The site on this PaaI family thioesterase from Actinomycetota posed a mixed chemical problem. A binder had to meet greasy side chains, exposed backbone and closely spaced charges of both signs, on a surface made largely of helices.

Target sequence: MTEMDEQTRQFLESQGAGELGDRMGIEFTKLSPEHSIARMPAEGNRQPVGLVHGGAYCVIGESLGSVSANIHAVPLGKYAVGVDINATHTRSIREGWVNADCRAVHLGRSMCVHEIVCTDDDGKRLSTIRITNFLKDR

The starting binder was a nanobody, numbered sequentially along its chain rather than by an antibody scheme: EVQLVESGGGLVQAGGSLGLSCSASGLDFSTRPVGWYRQAPGKQREFVARISSDGLAKYADTVKGRFTISRDNAKNTVYLQMNSLKPEDTAVYYCSSGDEFFELYWGQGTLVTVSS

Predicted structure:
Amino acid sequence: MTEMDEQTRQFLESQGAGELGDRMGIEFTKLSPEHSIARMPAEGNRQPVGLVHGGAYCVIGESLGSVSANIHAVPLGKYAVGVDINATHTRSIREGWVNADCRAVHLGRSMCVHEIVCTDDDGKRLSTIRITNFLKDR
Amino acid sequence: EVQLVESGGGLVQAGGSLGLSCSASGLDFSTRPVGWYRQAPGKQREFVARISSDGLAKYADTVKGRFTISRDNAKNTVYLQMNSLKPEDTAVYYCSSGDEFFELYWGQGTLVTVSS
């Protein structure tokens, strides 16, 4: 939690990554509407034959996109609701960390779109995720 | 209206123990994390501990091994047991919880004074 404003830091400290994110070991290291970074361990997130579960990439992507969109939405008097997520998994790992880099494709008044690229510790691409959030009035 | 109320603060000698509680109205603790913060005179408010709705706890490094957070969902109450207290633990202690709109609610705080 090194590159985020104090209000966002306090919120994450108080609330964490949610029950699912905390169980998966998701750690946020940068949060902003435009660029957010998180990671999660492979350990604890593997599917039955020992590769990181394809769904786990979706969870960290959802978490990054949702938080990023909400940071954008709060000054607008709105909140973000996830409405679509798509992921393409192109490489597998069994151990180490999944490193997720989330960048805004669109930050609007009605919707946000983010792209998340997940890489291994050597920077090799594992998954590419796109998430759409709709912004609703509070 | 959301109201969080801390209680249990007081004066205690170094090495002693003190238990704090936080009760809420207008906000259901059973479905959300609850956190404790503290603010010493002249310092910024700092994180102390958090407990998730399912009981997973996290602590600031400065209190690990000495403080324990727990919850009683039936009473809509969260507790902070503070052991091996030090003078630097002197602060106003606040509980907090957040909502789906990324807003935190805070109590009024309870003063803990640890004398040497």

Its CDR2 faced the target's charged Glu19, Asp22 and Arg23, while CDR3 lay against target Phe11, Asn70, Tyr79 and Arg138. Every structure and outcome here reflects a computed view of the interface, not a laboratory measurement. All mutations were in the binder.

## Mutant 1: G35W and S52N

Gly35 in CDR1 had only grazed target Ser14, and Ser52 in CDR2 had no stable contact. In terms of predicted binding, the pair was an improvement, and it became the running best. Trp35 packed against target Phe11, Ser14 and Gln15, while Asn52 hydrogen-bonded to Asp22. Nearby, the binder's Arg50 shifted its backbone hydrogen bonding from target Glu13 to Ser14 and Gln15. Filling empty space and adding a polar contact could both have helped.

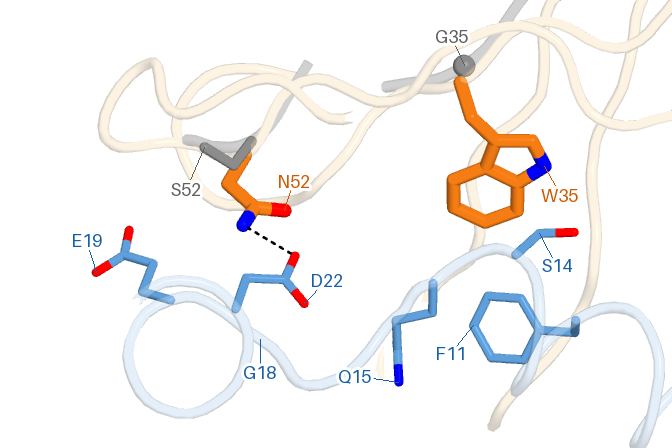
G35W and S52N beside target Phe11, Ser14, Gln15 and Asp22, with old side chains gray, new ones orange and target residues blue. These views use one predicted model apiece and draw its polar contacts as dashes; the text goes by what most predictions agree on, which may be fewer bonds.

## Mutant 2: S97L and F101R

In CDR3, Ser97 had brushed target Phe11, and Phe101 had packed on target Arg138 and bonded to it through the backbone. Relative to the running best, predicted affinity was lowered. Leu97 found no lasting partner. Arg101 kept the backbone bond but packed on target Tyr79 instead, perhaps because a positive side chain suited Arg138 less than a ring did.

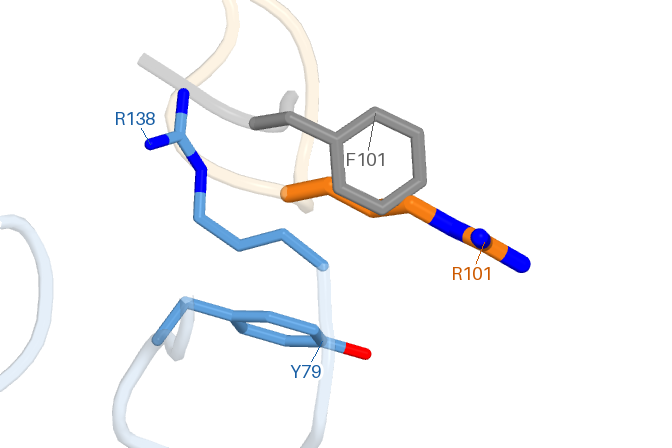
F101R with target Tyr79 and Arg138.

## Mutant 3: N52W and S97T

Asn52 had hydrogen-bonded to target Asp22, while Ser97 sat at the edge of target Phe11. This mutant was expected to bind far less avidly than the running best. No reliable pose emerged, so its contacts were unknown. An indole may have been too bulky for the asparagine's polar niche, though Thr97 could also have contributed.

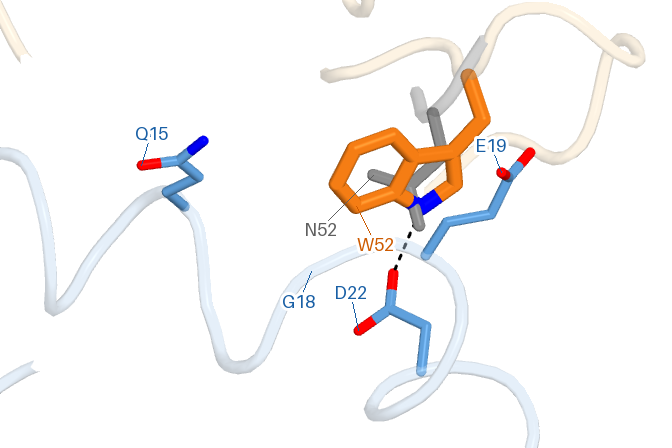
N52W near target Gln15, Glu19 and Asp22.

## Mutant 4: D54Y and G98L

Asp54 in CDR2 had formed a salt bridge with target Arg23 and a backbone hydrogen bond to Glu19, uncomfortably near that residue's like charge. Gly98 in CDR3 had skimmed target Phe11. The mutant's modelled engagement with the target faded sharply, and its placement was uncertain. Either large side chain might have crowded the interface, and losing glycine could have strained CDR3.

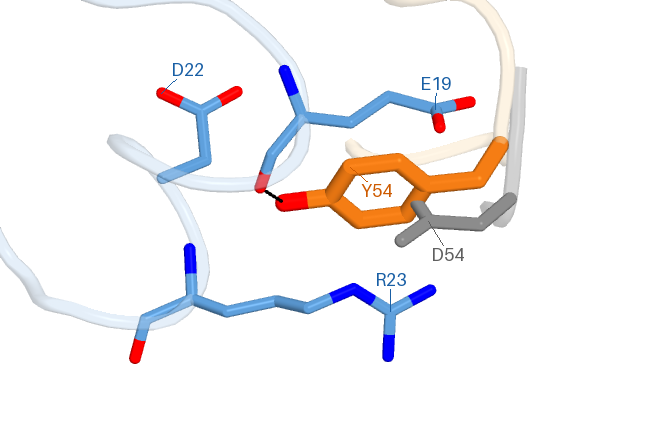
D54Y beside target Glu19, Asp22 and Arg23.

## Mutant 5: F101W and E103N

Both CDR3 residues had leaned on target Arg138, Phe101 through packing and a backbone bond, Glu103 through packing and a salt bridge. What the mutations produced was tighter predicted binding, and both were carried forward. Trp101 preserved the Arg138 contacts, Asn103 only grazed target Phe11, and the binder's Lys58 reached target Asp22. The salt bridge was apparently dispensable, perhaps because the broader ring made a better partner for arginine.

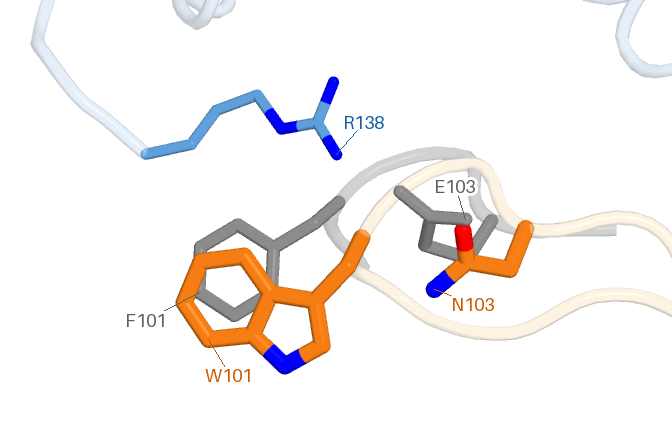
F101W and E103N next to target Arg138.

## Mutant 6: L56N and D99I

Leu56 in CDR2 had rested on target Asp22 and Arg23, and Asp99 in CDR3 had hardly met target Phe11. With these mutations, computed affinity fell steeply. The binder adopted a different pose, with Ile99 against target Tyr79 and Asn56 lacking a regular partner. Lost leucine packing or a new greasy patch on CDR3 may have favored the shift.

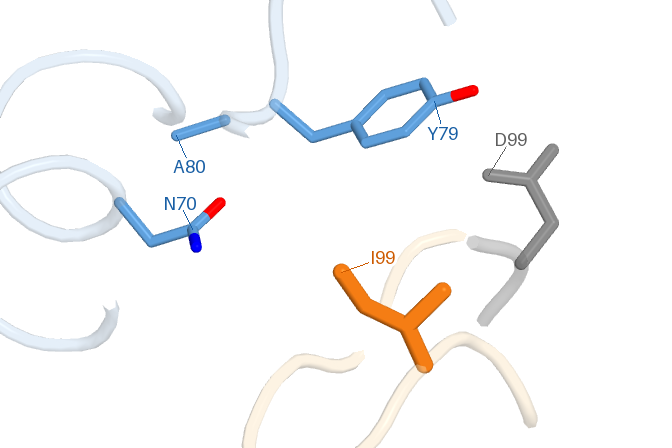
D99I near target Asn70, Tyr79 and Ala80, with the old binder laid onto the mutant's pose.

## Mutant 7: P33A and W101D

Pro33 in CDR1 had lightly touched target Gln15, while Trp101 had lain against target Arg138. For predicted binding, this was a long step backward from the running best, and no dependable pose was found. Aspartate offered Arg138 an opposite charge but gave up the ring's broad surface, and removing proline may have loosened CDR1.

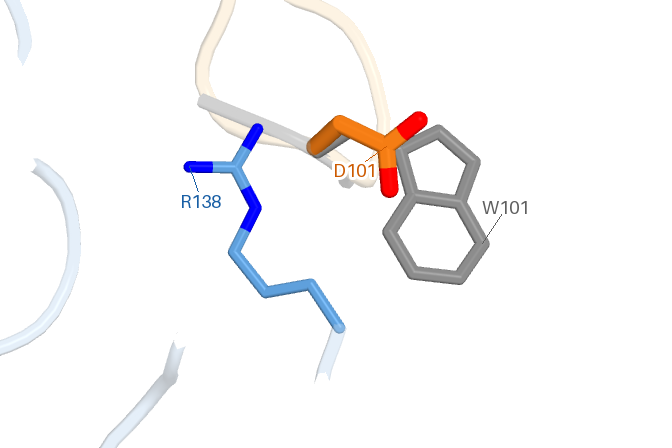
W101D beside target Arg138, overlaid on the earlier design's pose.

## Mutant 8: S53H and G98N

Ser53 in CDR2 had hydrogen-bonded to target Glu19, and Gly98 had made glancing contact with target Phe11. Predicted affinity was greatly lowered relative to the running best, leaving the binding mode unresolved. Histidine may not have matched serine's short reach. Gly98 had now been replaced by both a greasy and a polar residue, which hinted that there was little room there.

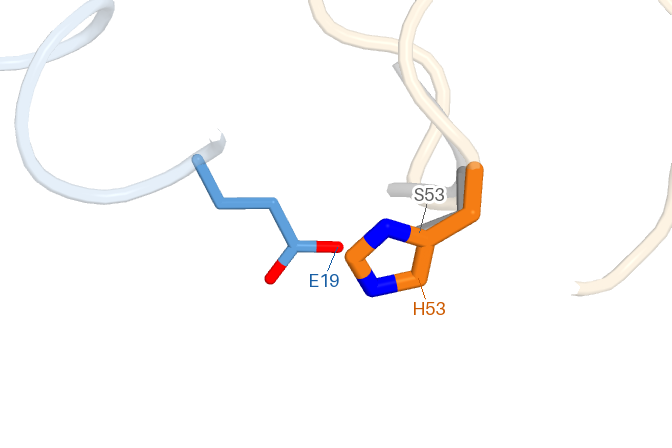
S53H beside target Glu19, overlaid on the earlier design's pose.

## Mutant 9: N52S and L104W

Asn52 had bonded to target Asp22, and Leu104 in CDR3 had packed on target Phe11. The mutant was predicted to bind much less avidly than the running best, and it could not be placed with confidence. Serine at position 52 had been compatible with a pose in the starting design, so suspicion fell more on an oversized Trp104.

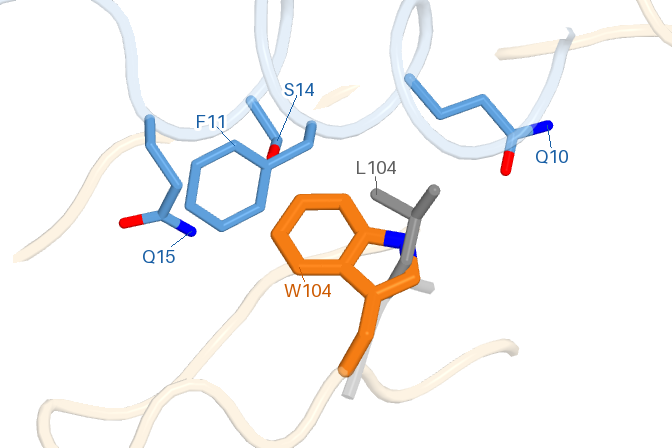
L104W among target Gln10, Phe11, Ser14 and Gln15.

## Mutant 10: L56E and L104P

Leu56 had covered target Asp22 and Arg23, and Leu104 had met target Phe11. Modelled engagement dropped off severely, with no trustworthy pose. Glutamate would have brought negative charge close to Asp22, while proline could have bent CDR3 and reduced its packing.

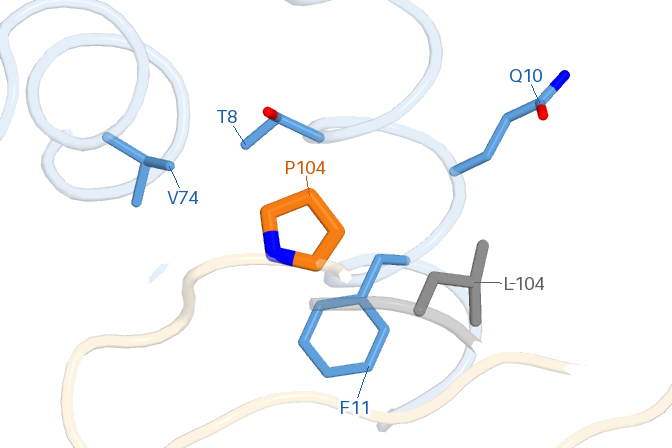
L104P near target Thr8, Gln10, Phe11 and Val74.

## Mutant 11: R50G and S53Y

Arg50 in CDR2 had hydrogen-bonded to the backbone of target Ser14 and Gln15, packed on Gln15 and formed a salt bridge with Asp22. Ser53 had bonded to target Glu19. The result was far weaker predicted binding, without a settled pose. Glycine could supply none of arginine's side-chain contacts, and tyrosine was probably too long to stand in for serine.

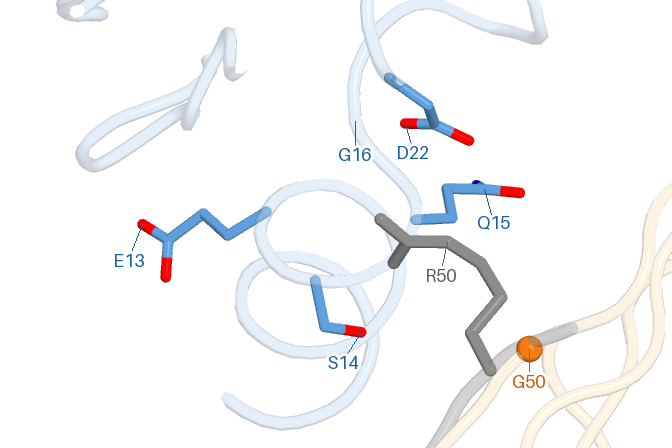
R50G with target Ser14, Gln15, Gly16 and Asp22.

## Mutant 12: W35L and R50K

Trp35 had spanned target Phe11, Ser14 and Gln15, while Arg50 had linked the backbone there to Asp22. Once both were replaced, computed affinity fell heavily. Leu35 reached only Ser14. Lys50 kept the salt bridge and the Gln15 backbone bond but lost the one to Ser14, as the binder's Tyr37 also lost its Ser14 bond. Preserving greasiness and charge seemed insufficient without the broad indole and the multiple donors of arginine.

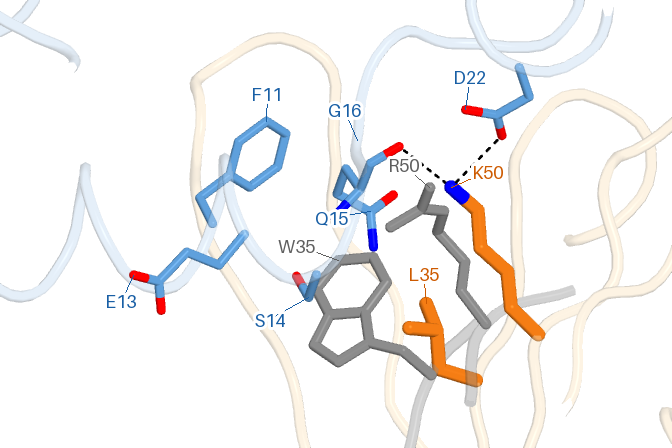
W35L and R50K beside target Phe11, Ser14, Gln15 and Asp22.

## Mutant 13: N52L and F102Y

Asn52 had bonded to target Asp22, and Phe102 in CDR3 had nestled among target Phe11, Leu12, Asn70, Val74 and Tyr79. In predicted binding, the pair was a major step backward from the running best, and yielded no credible pose. Leucine could not hydrogen-bond to the aspartate, and tyrosine may have pushed a hydroxyl into a snug, largely nonpolar pocket.

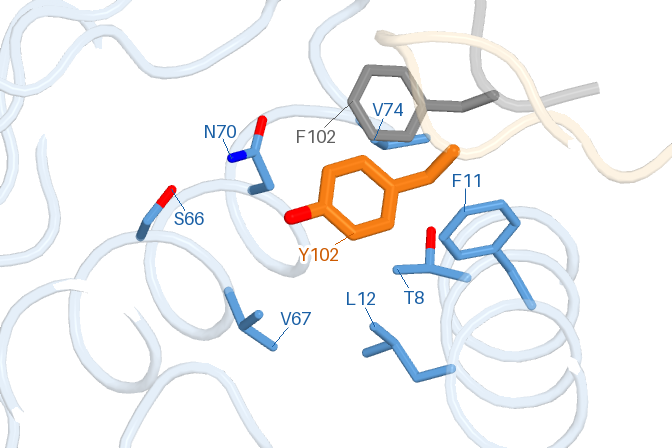
F102Y among target Phe11, Leu12, Asn70 and Val74.

## Mutant 14: W35G and L56I

Trp35 had packed on target Phe11, Ser14 and Gln15, and Leu56 on target Asp22 and Arg23. Expected affinity was lowered relative to the running best. Gly35 made no persistent contact, and Ile56 only brushed Arg23. Lost packing was the likely cause, consistent with a role for Trp35 in the first mutant, although the isoleucine prevented a clean test.

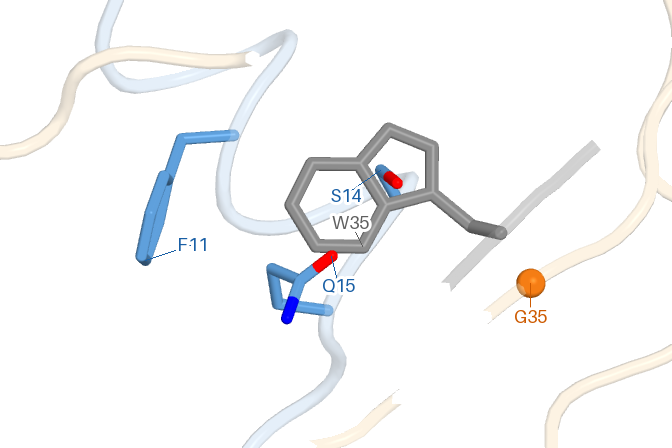
W35G beside target Phe11, Ser14 and Gln15.

## Mutant 15: D54G and F102M

Asp54 had paired with target Arg23 while crowding the like-charged Glu19, and Phe102 had occupied the pocket beside target Phe11. This mutant was predicted to bind far more avidly, and it became the running best. Gly54 kept the backbone bond to Glu19, shedding both the repulsion and the salt bridge. Met102 retained target Phe11, Leu12, Asn70 and Val74 and added Ile71, while Tyr79 passed to the binder's Trp101. Charge relief, a more pliable pocket residue or both could have explained the gain.

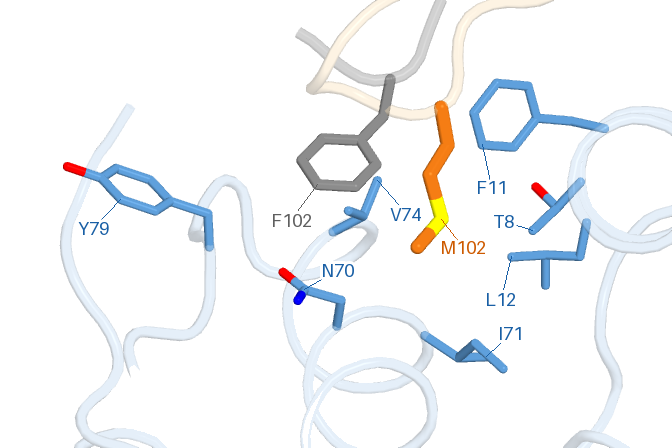
F102M among target Phe11, Leu12, Asn70, Ile71, Val74 and Tyr79.

## Mutant 16: S53N and L104F

Ser53 had packed on and bonded to target Glu19, and Leu104 had fitted against target Gln7, Gln10 and Phe11. Modelled engagement faded drastically, and no pose could be assigned with assurance. Both replacements kept the general chemistry but added bulk, suggesting a tight fit at one or both positions.

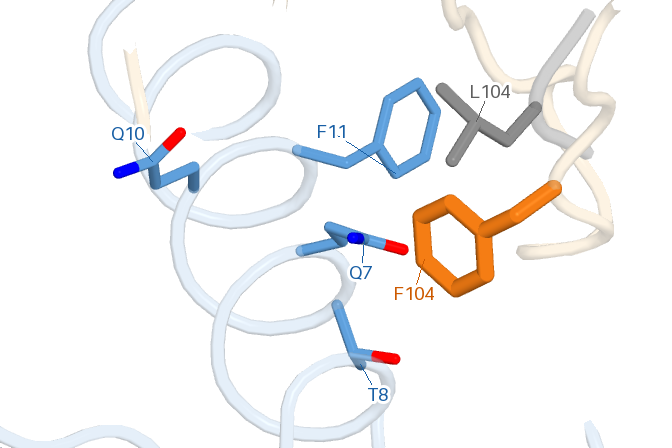
L104F beside target Gln7, Thr8, Gln10 and Phe11.

## What the predictions favored

The best design was mutant 15, carrying G35W, S52N, D54G, F101W, F102M and E103N. Its modelled interface was confident, and its predicted binding was far better than that of the starting nanobody.

Final sequence: EVQLVESGGGLVQAGGSLGLSCSASGLDFSTRPVWWYRQAPGKQREFVARINSGGLAKYADTVKGRFTISRDNAKNTVYLQMNSLKPEDTAVYYCSSGDEWMNLYWGQGTLVTVSS

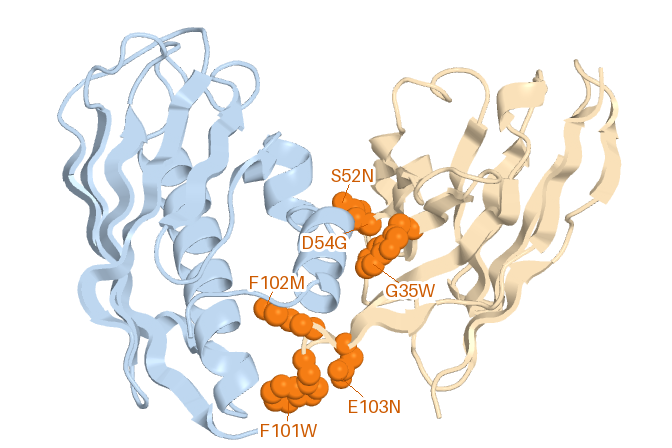
The final complex, with the target pale blue, the binder pale orange and side chains that differ from the start as orange spheres.

Because mutations came in pairs, preferences at single positions remained inferences. Around target Phe11, the predictions favored well-fitted nonpolar side chains: a broad Trp35 extending over Ser14 and Gln15, a flexible Met102 reaching Leu12, Ile71 and Val74, and a compact Leu104. Target Tyr79 and Arg138 appeared to prefer an aromatic ring at binder position 101, and needed no salt bridge from position 103.

On the polar side, the predictions favored Arg50 and Tyr37 hydrogen-bonding to target Ser14, Asn52 bonding to Asp22 with Leu56 packed alongside, and small Ser53 and Gly54 against Glu19. They argued against added bulk at binder positions 52 to 54, a side chain at 98, charge at 101, a hydroxyl at 102, rings at 104, and acidic residues near the target's Glu19 and Asp22.